# A helical minibinder against a Cytophagales imine deaminase

The binder covered a mostly helical surface of the reactive intermediate/imine deaminase from Cytophagales. Leucine and phenylalanine side chains formed a nonpolar patch there, bordered by charged and polar residues on helices and loops. The binder, 79 residues long, met this surface with its second and third helices.

Target sequence: METIKKHSDNVLSAPDAIITENFLFCSAQIPLDHNNGRLSGNDIESQTLQVMLNLREVLELKQLNFVDLVKTTIFVTDIAEISKIKRTYESFFKLQQPVCSVIEVNRLPMAAKIAIEAIAKL

Starting binder: SEEIQRFLESLSDDQEAILNVAIPMFFDKMEAAVAKSGGVSEKDYNEGVELVRSKLKHFGLSQSNIDLGQKRLIEKINQ

This is the structural model for those sequences.
Amino acid sequence: METIKKHSDNVLSAPDAIITENFLFCSAQIPLDHNNGRLSGNDIESQTLQVMLNLREVLELKQLNFVDLVKTTIFVTDIAEISKIKRTYESFFKLQQPVCSVIEVNRLPMAAKIAIEAIAKL
Amino acid sequence: SEEIQRFLESLSDDQEAILNVAIPMFFDKMEAAVAKSGGVSEKDYNEGVELVRSKLKHFGLSQSNIDLGQKRLIEKINQ
């Protein structure tokens, strides 16, 4: 298995992704702005945008994009914000979306409001 | 307008997504102002425009694209 690690400032030492023969398994992305080491804004829209940008960055290391996603899991701390999350998340897809689970959790690292993990097909 | 249409066609996928999120934030803010005080003051309007501009800047759009993004917002307000 090939591992991918772009940034040293991630919360955990785990790789950003692992490649099998047919799939890329992406670690959950929090809304960390890797240029300054802080979360990107306090609002759910900015944080969701940053998570999606971080996810695209990982995908692009293997020349993949959102069209290659087969599954996402969205972790949120406040499910009442789902309409804003949906609006922001869906803006990154043109036609087809991956299968998706949305799960409310008590807390995320760095007090993030949202995190997204993903699986892409090679 | 043709200028705005050319701008929209020039955006990367990420820039398009950022703009398509930022513009609704203006209208959410105006709706909140109506709910709070019964209307939209000039201050509320200007803060909403600055909110959109600040989000575009935060996510790395150039100054010219921020100005054009504001023109797109104004186009949407007038619809």
């Amino acid at each position: 298995m090939e591992t991918i690690k772009k940034h040293s400032d991630n919360v955990l030492s785990a790789p950003d992704a692992i490649i099998t023969e047919n799939f890329l398994f992406c670690s959950a992305q929090i809304p960390l702005d890797h240029n300054n080491g802080r979360l990107s804004g306090n609002d759910i829209e900015s944080q969701t945008l940053q998570v999606m940008l971080n996810l695209r960055e990982v995908l692009e290391l293997k020349q993949l994009n959102f069209v290659d996603l087969v599954k996402t899991t969205i972790f949120v701390t406040d499910i009442a914000e789902i309409s804003k999350i949906k609006r922001t998340y869906e803006s990154f897809f043109k036609l087809q979306q991956p299968v998706c689970s949305v799960i409310e959790v008590n807390r995320l690292p760095m007090a993030a409001k949202i995190a997204i993990e993903a699986i892409a097909k090679l | 307008s043709e200028e705005i249409q050319r701008f929209l066609e020039s955006l990367s996928d990420d820039q398009e997504a950022i703009l398509n999120v930022a513009i609704p934030m203006f209208f959410d803010k105006m709706e909140a102002a109506v709910a709070k005080s019964g209307g939209v003051s000039e201050k509320d309007y200007n803060e909403g425009v600055e909110l959109v501009r600040s989000k575009l800047k935060h996510f790395g759009l150039s100054q010219s694209n921020i100005d054009l993004g504001q023109k797109r917002l104004i186009e949407k307000i007038n619809q």

Every structure and binding effect described here was computed, and none was measured. Each candidate was built on, and compared with, the template, meaning the best design up to that point.

## The contact helices and their flanks

The first candidate carried Q5E, in helix 1 of the binder, where Q5 had no lasting contact with the target. The variant seemed, in the prediction, to bind about as strongly as the template. E5 also stayed clear of the target, so the added charge probably had little to act on. The starting design remained the template.

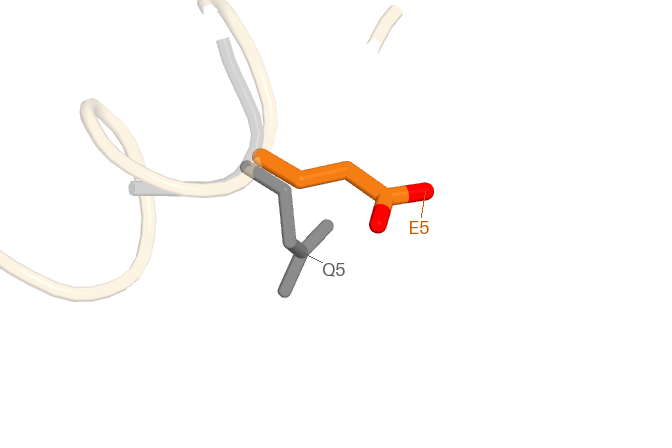
Q5E with no target residue near enough to draw; in the close-ups, old side chains are gray, new ones orange and target residues blue. Dashes in these pictures mark polar contacts in a single prediction; only those that persist from model to model count as bonds in the text.

A17R replaced a helix 2 alanine that rested against the target's F92. After this substitution, the binder was predicted to bind more loosely. R17 lay against S91 and F92 and hydrogen-bonded to the S91 backbone, but it also came close to the target's positively charged R56. The binder's H58 gained packing with S40, while D13 lost its salt bridge to K94 and D14 lost its packing with L53 and R56. Bulk and charge repulsion probably disturbed this end of helix 2, and the candidate was set aside.

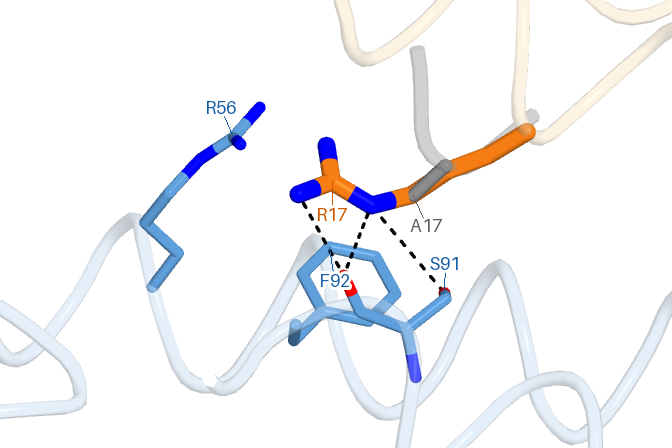
A17R with target residues R56, S91 and F92.

A17F, M25Y and F59S came together. A17 had touched the target's F92, M25 had lain along E45, and F59, in helix 3, had nestled among S46, L49, Q50 and L53. My read was a probable large loss in predicted affinity. The complex could not be modelled reliably, leaving no contacts to interpret. Serine would remove a broad nonpolar surface while the two new rings would demand room, but no single substitution could be blamed. None was kept.

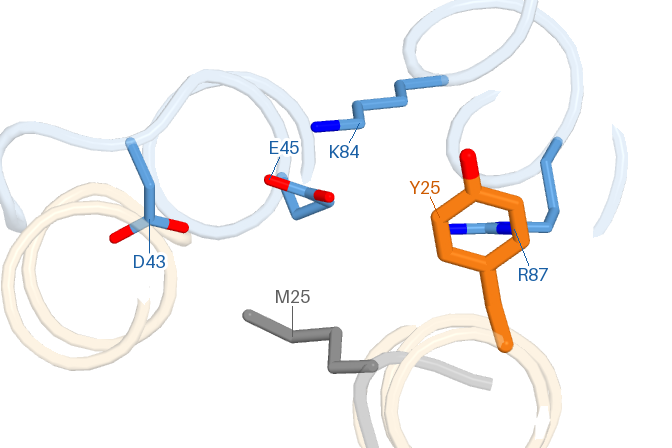
M25Y laid onto the earlier design's pose, with target residues D43, E45, K84 and R87.

S64K changed a helix 4 serine that did not engage the target. With it applied, the modelled strength of binding persisted about unchanged. The lysine found no partner on the target either, which would explain the indifference, and it was not carried forward.

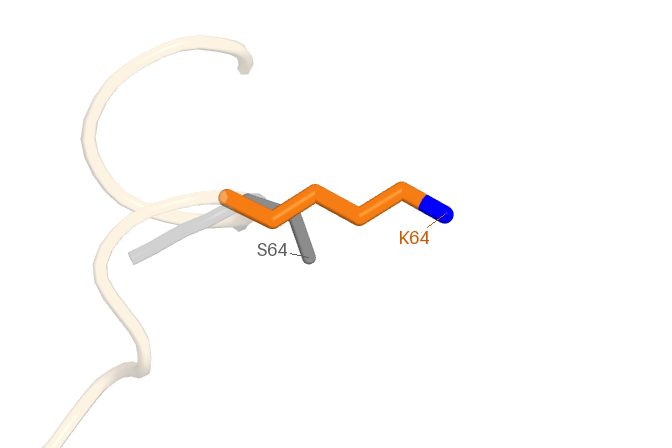
S64K, with no target residue near enough to draw.

The next candidate combined D14T, I18F and F59S. The binder's D14 had lain against L53 and R56 and formed a salt bridge with R56, I18 had only grazed L49, and F59 had covered the patch around L49 and L53. This binder was expected to bind far less readily, and no dependable placement emerged for it. Losing a charge pair and an aromatic contact together was a plausible cause, though the larger residue at 18 could also have contributed. The template stayed as it was.

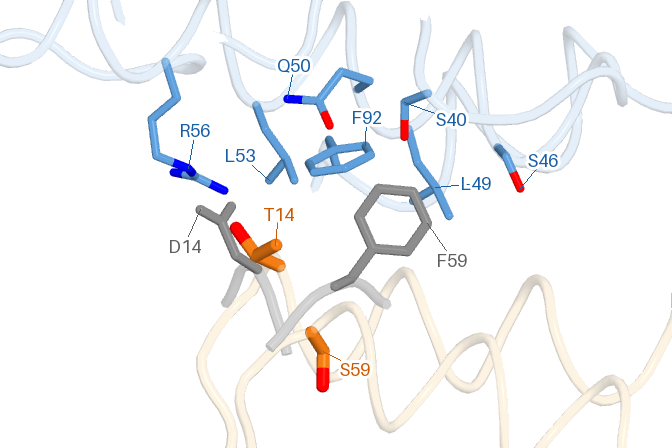
F59S and D14T laid onto the earlier design's pose, with target residues including L49, L53 and R56.

## Along helix 2 and around the fold

P24A replaced a proline within helix 2 that leaned against the target's R87. The variant appeared, by prediction, to bind far more strongly than the template. A24 touched the same arginine, so the contacts alone did not explain the gain. Proline lacks the backbone amide hydrogen needed for helical hydrogen bonding, whereas alanine strongly favors a helix. I inferred that a more regular helix 2 presented its side chains better. This candidate became the template.

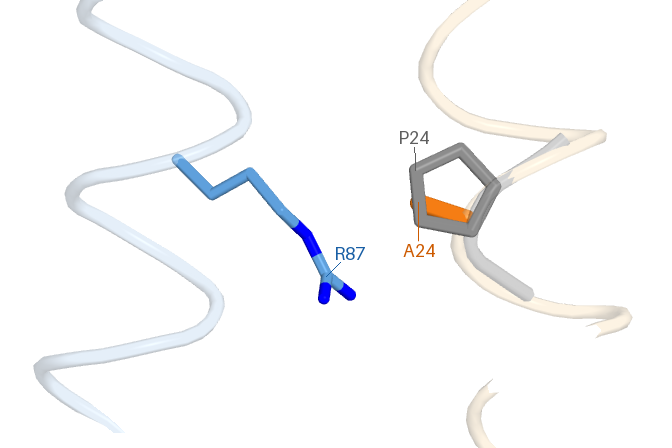
P24A with target residue R87.

V34I lay farther along helix 2, where the valine had no persistent target contact. After the substitution, the model suggested that the binder likely bound as before. I34 did not reach the target either, and one extra carbon apparently mattered little. The template kept its valine.

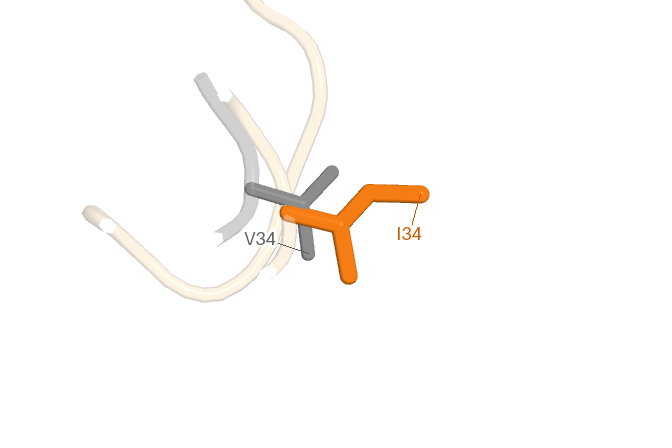
V34I, with no target residue near enough to draw.

D14Y, A17L and F59Y enlarged three interface residues of the binder. D14 had paired with R56 and touched L53, A17 now sat against both S91 and F92, and F59 contacted S46, L49, Q50 and L53. I read the result as a probable steep drop in computed affinity. The binding arrangement was too uncertain to describe. Crowding and the loss of the R56 salt bridge were both possible reasons, and all three substitutions were dropped.

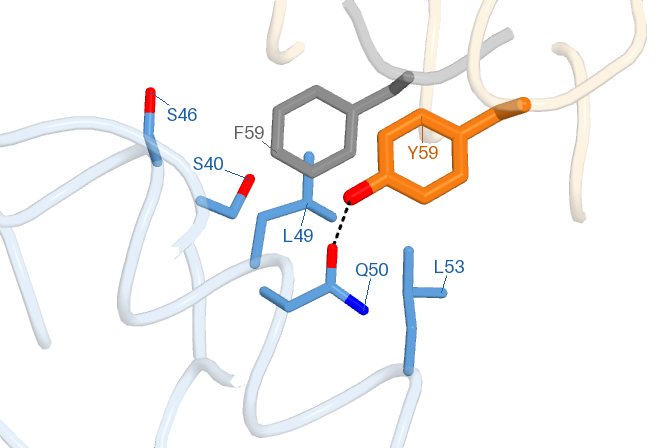
F59Y with target residues S40, S46, L49, Q50 and L53.

Q5E returned alongside E16L in helix 2 and L61F in the loop after helix 3. None of the three original residues had a sustained contact with the target. When these were applied, binding was predicted to strengthen. The new residues made no such contacts either, so the gain had no direct explanation at the interface. The nonpolar replacements may have steadied the binder's own fold. Q5E had been neutral alone on the starting design, but credit could not be assigned within this trio. All three entered the template.

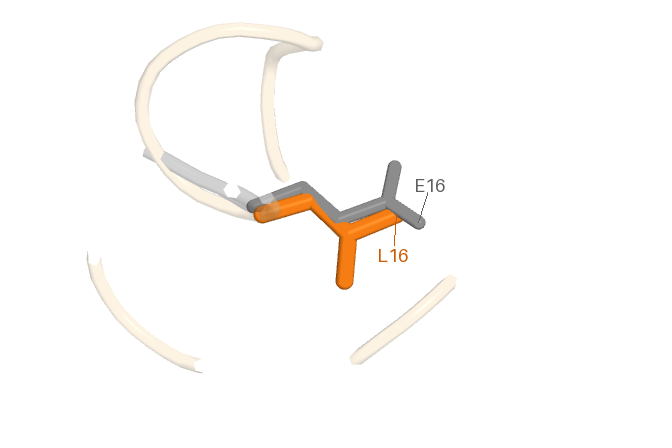
E16L, with no target residue near enough to draw.

## The L49 patch and its polar rim

I18Q, V21F and F59M altered three binder residues that converged on the target's L49. In the current template, I18 rested on that leucine, V21 fitted among E45, L49 and T88, and F59 lay against S46, L49 and L53. The resulting binder was predicted to engage the target much less readily and could not be placed with confidence. A polar amide, a bulkier ring and a flexible chain together may have spoiled the fit around L49. The candidate was discarded.

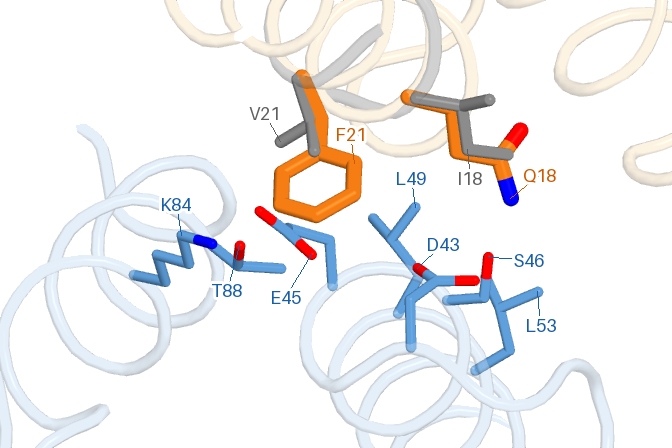
V21F and I18Q laid onto the earlier design's pose, with target residues including E45, L49, L53 and T88.

A24G, D28N and F59Y were tried next. The binder's A24 had touched R87, D28 had formed a salt bridge with R87 while lying near the like-charged E45, and F59 had covered S46, L49 and L53. This variant seemed to bind far less strongly than the template in the model. G24 lost contact with the target. N28 hydrogen-bonded to E45 and R87, and Y59 hydrogen-bonded to S40 and Q50 while staying against L49 and L53. Elsewhere I18 gained L53, but A17 lost S91, V21 lost E45, and the binder's K55 lost its salt bridge to D43. The new hydrogen bonds apparently did not make up for the lost charge pairs and packing, and the template was retained.

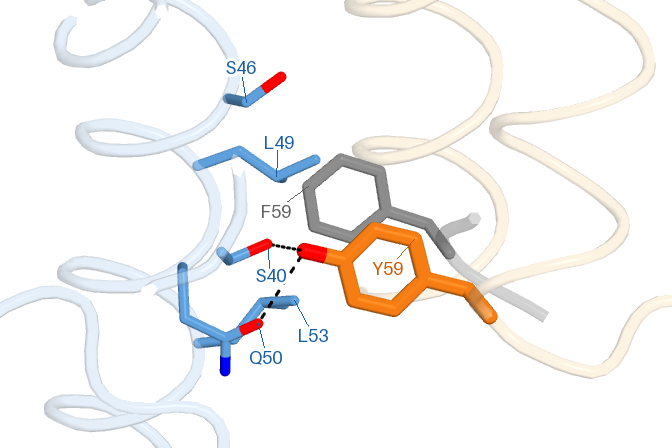
F59Y with target residues S40, S46, L49, Q50 and L53.

F59W changed only the helix 3 phenylalanine that lay against S46, L49 and L53. After it, binding was computed to be much looser. W59 kept those partners and added Q50, so lost contacts were not the explanation. The larger ring may have fitted the site awkwardly despite touching more of it. F59 stayed.

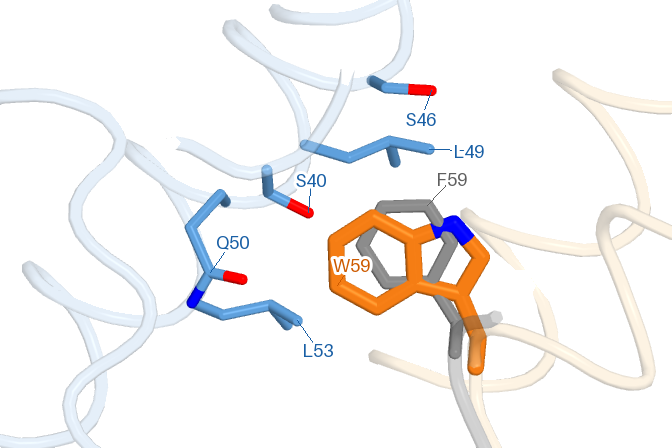
F59W with target residues S40, S46, L49, Q50 and L53.

D13N, D28H and H58Q addressed the rim. The binder's D13 and D28 had formed salt bridges with K94 and R87, respectively, and H58 had both rested on and hydrogen-bonded to the target's loop residue S40. My reading was a probable major loss of predicted affinity. N13 merely brushed K94, H28 skimmed K84, and Q58 made only glancing contact with S40, G41 and S46. Specific polar interactions had faded at all three positions, which probably accounted for the loss collectively. The candidate was not adopted.

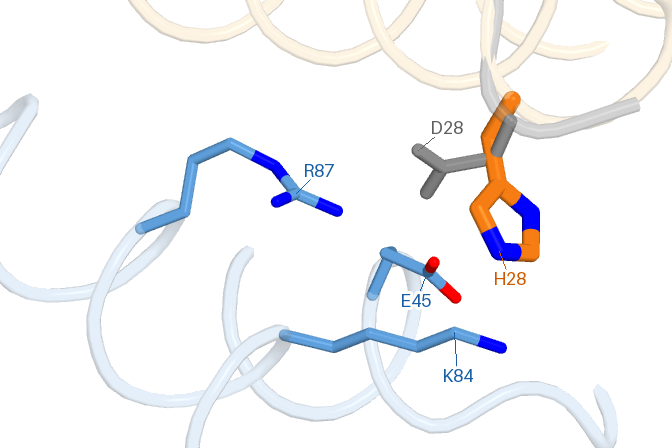
D28H with target residues E45, K84 and R87.

A24G was then tested alone, removing the methyl group that touched the target's R87. With it applied, the modelled binding weakened. G24 no longer held any target contact, and glycine also makes a helix more flexible. Both proline and glycine had now fared worse than alanine, consistent with a need for a helix-favoring residue here. A24 was kept.

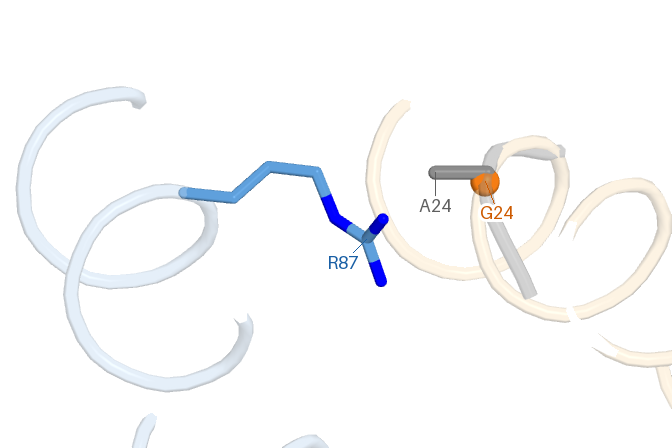
A24G with target residue R87.

## Helix 3 and the face of helix 2

F59V put a small branched side chain in place of the ring that contacted the target's S46, L49 and L53. The binder was now expected to bind far less readily, and the prediction gave no trustworthy complex. Valine was probably too short to cover the patch. Taken with tryptophan, this suggested that size and shape mattered as well as nonpolar character. The template was unchanged.

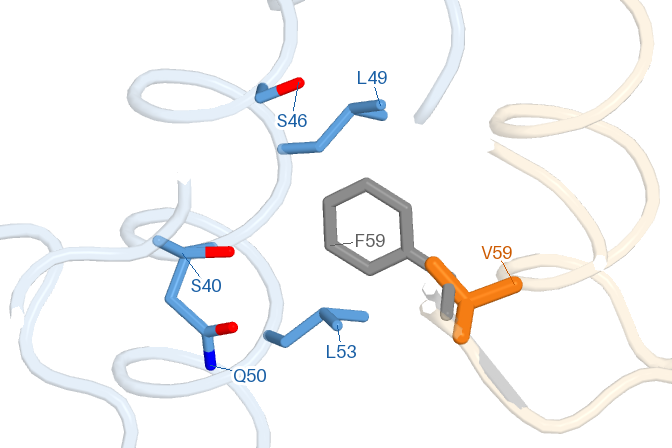
F59V laid onto the earlier design's pose, with target residues S40, S46, L49, Q50 and L53.

H58T replaced the histidine that lay against the target's S40 and hydrogen-bonded to it. The variant appeared to bind less strongly than the template in the prediction. T58 made no lasting target contact, and although the binder's F59 picked up S40, A17 lost S91. Threonine probably lacked histidine's reach and shape for meeting the loop, so H58 was retained.

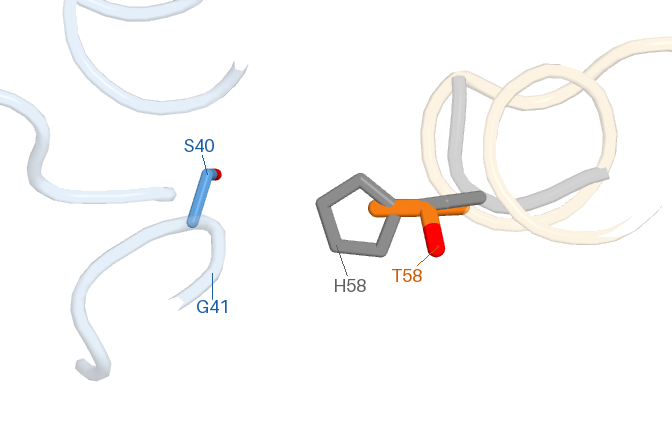
H58T with target residues S40 and G41.

D13Y, M25I and D28N all fell on helix 2. D13 had paired with the target's K94, M25 had lain along E45, and D28 had paired with R87 close to E45. After these substitutions, the predicted binding was far looser, with no reliable arrangement of the two proteins. Removing acidic partners for both K94 and R87 was a likely contributor, although the effect of isoleucine could not be separated. None was carried forward.

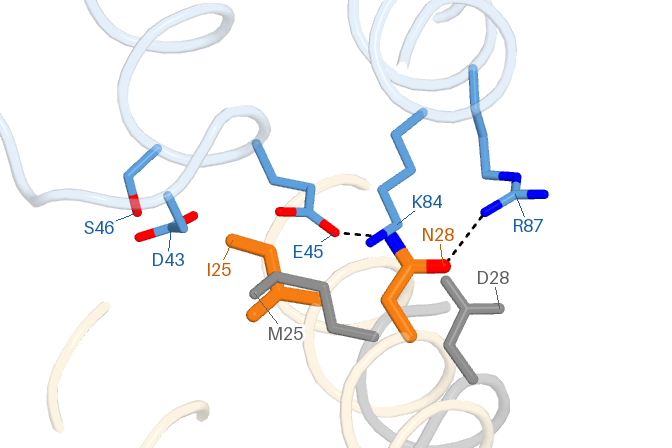
D28N and M25I with target residues including E45, K84 and R87.

V21Q replaced the helix 2 valine seated among the target's E45, L49 and T88. I read this as a probable large fall in computed affinity. The model could not settle on a bound position. A longer, polar side chain probably suited this close nonpolar contact poorly, and the valine stayed.

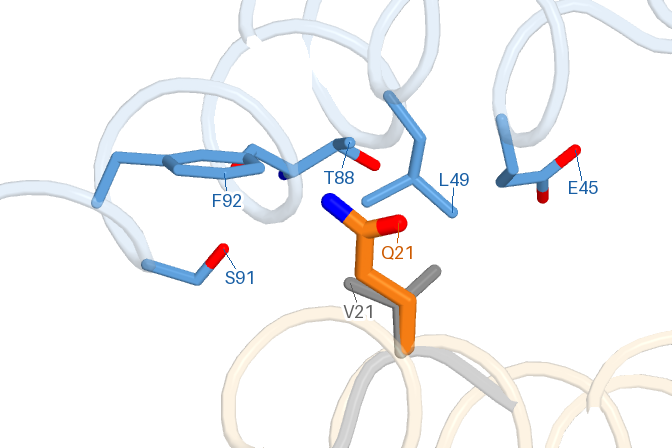
V21Q laid onto the earlier design's pose, with target residues including E45, L49 and T88.

## What the target's surface favors

The best design carried Q5E, E16L, P24A and L61F. It was predicted to bind far better than the starting design, with a confidently modelled interface.

Final binder: SEEIERFLESLSDDQLAILNVAIAMFFDKMEAAVAKSGGVSEKDYNEGVELVRSKLKHFGFSQSNIDLGQKRLIEKINQ

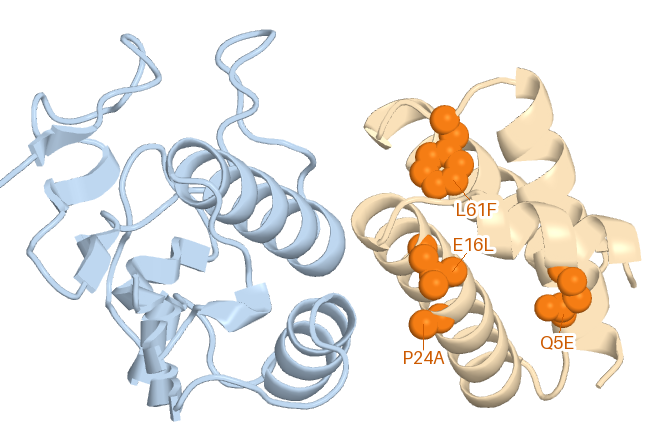
The final complex, with the target pale blue, the binder pale orange and side chains that differ from the start as orange spheres.

The predictions favored a closely fitted nonpolar center, with the binder's I18, V21 and F59 around the target's L49. Position 59 preferred phenylalanine to either tryptophan or valine, and position 21 preferred compact valine to polar glutamine. Alanine suited position 17, against S91 and F92, better than arginine did. Alanine at 24, beside R87, gave the largest single-substitution gain, probably by supporting helix 2.

At the rim, the favored design set D13, D14 and D28 against the target's K94, R56 and R87, K55 against D43 and S46, M25 along E45, and H58 against S40. Of these, only H58 was tested alone, so the case for the aspartates rested on combined substitutions, and K55 was never varied. The predictions argued against proline or glycine at 24, a bulky positive residue near R56, resizing F59, and giving up the rim's salt bridges for additional hydrogen bonds or bulk.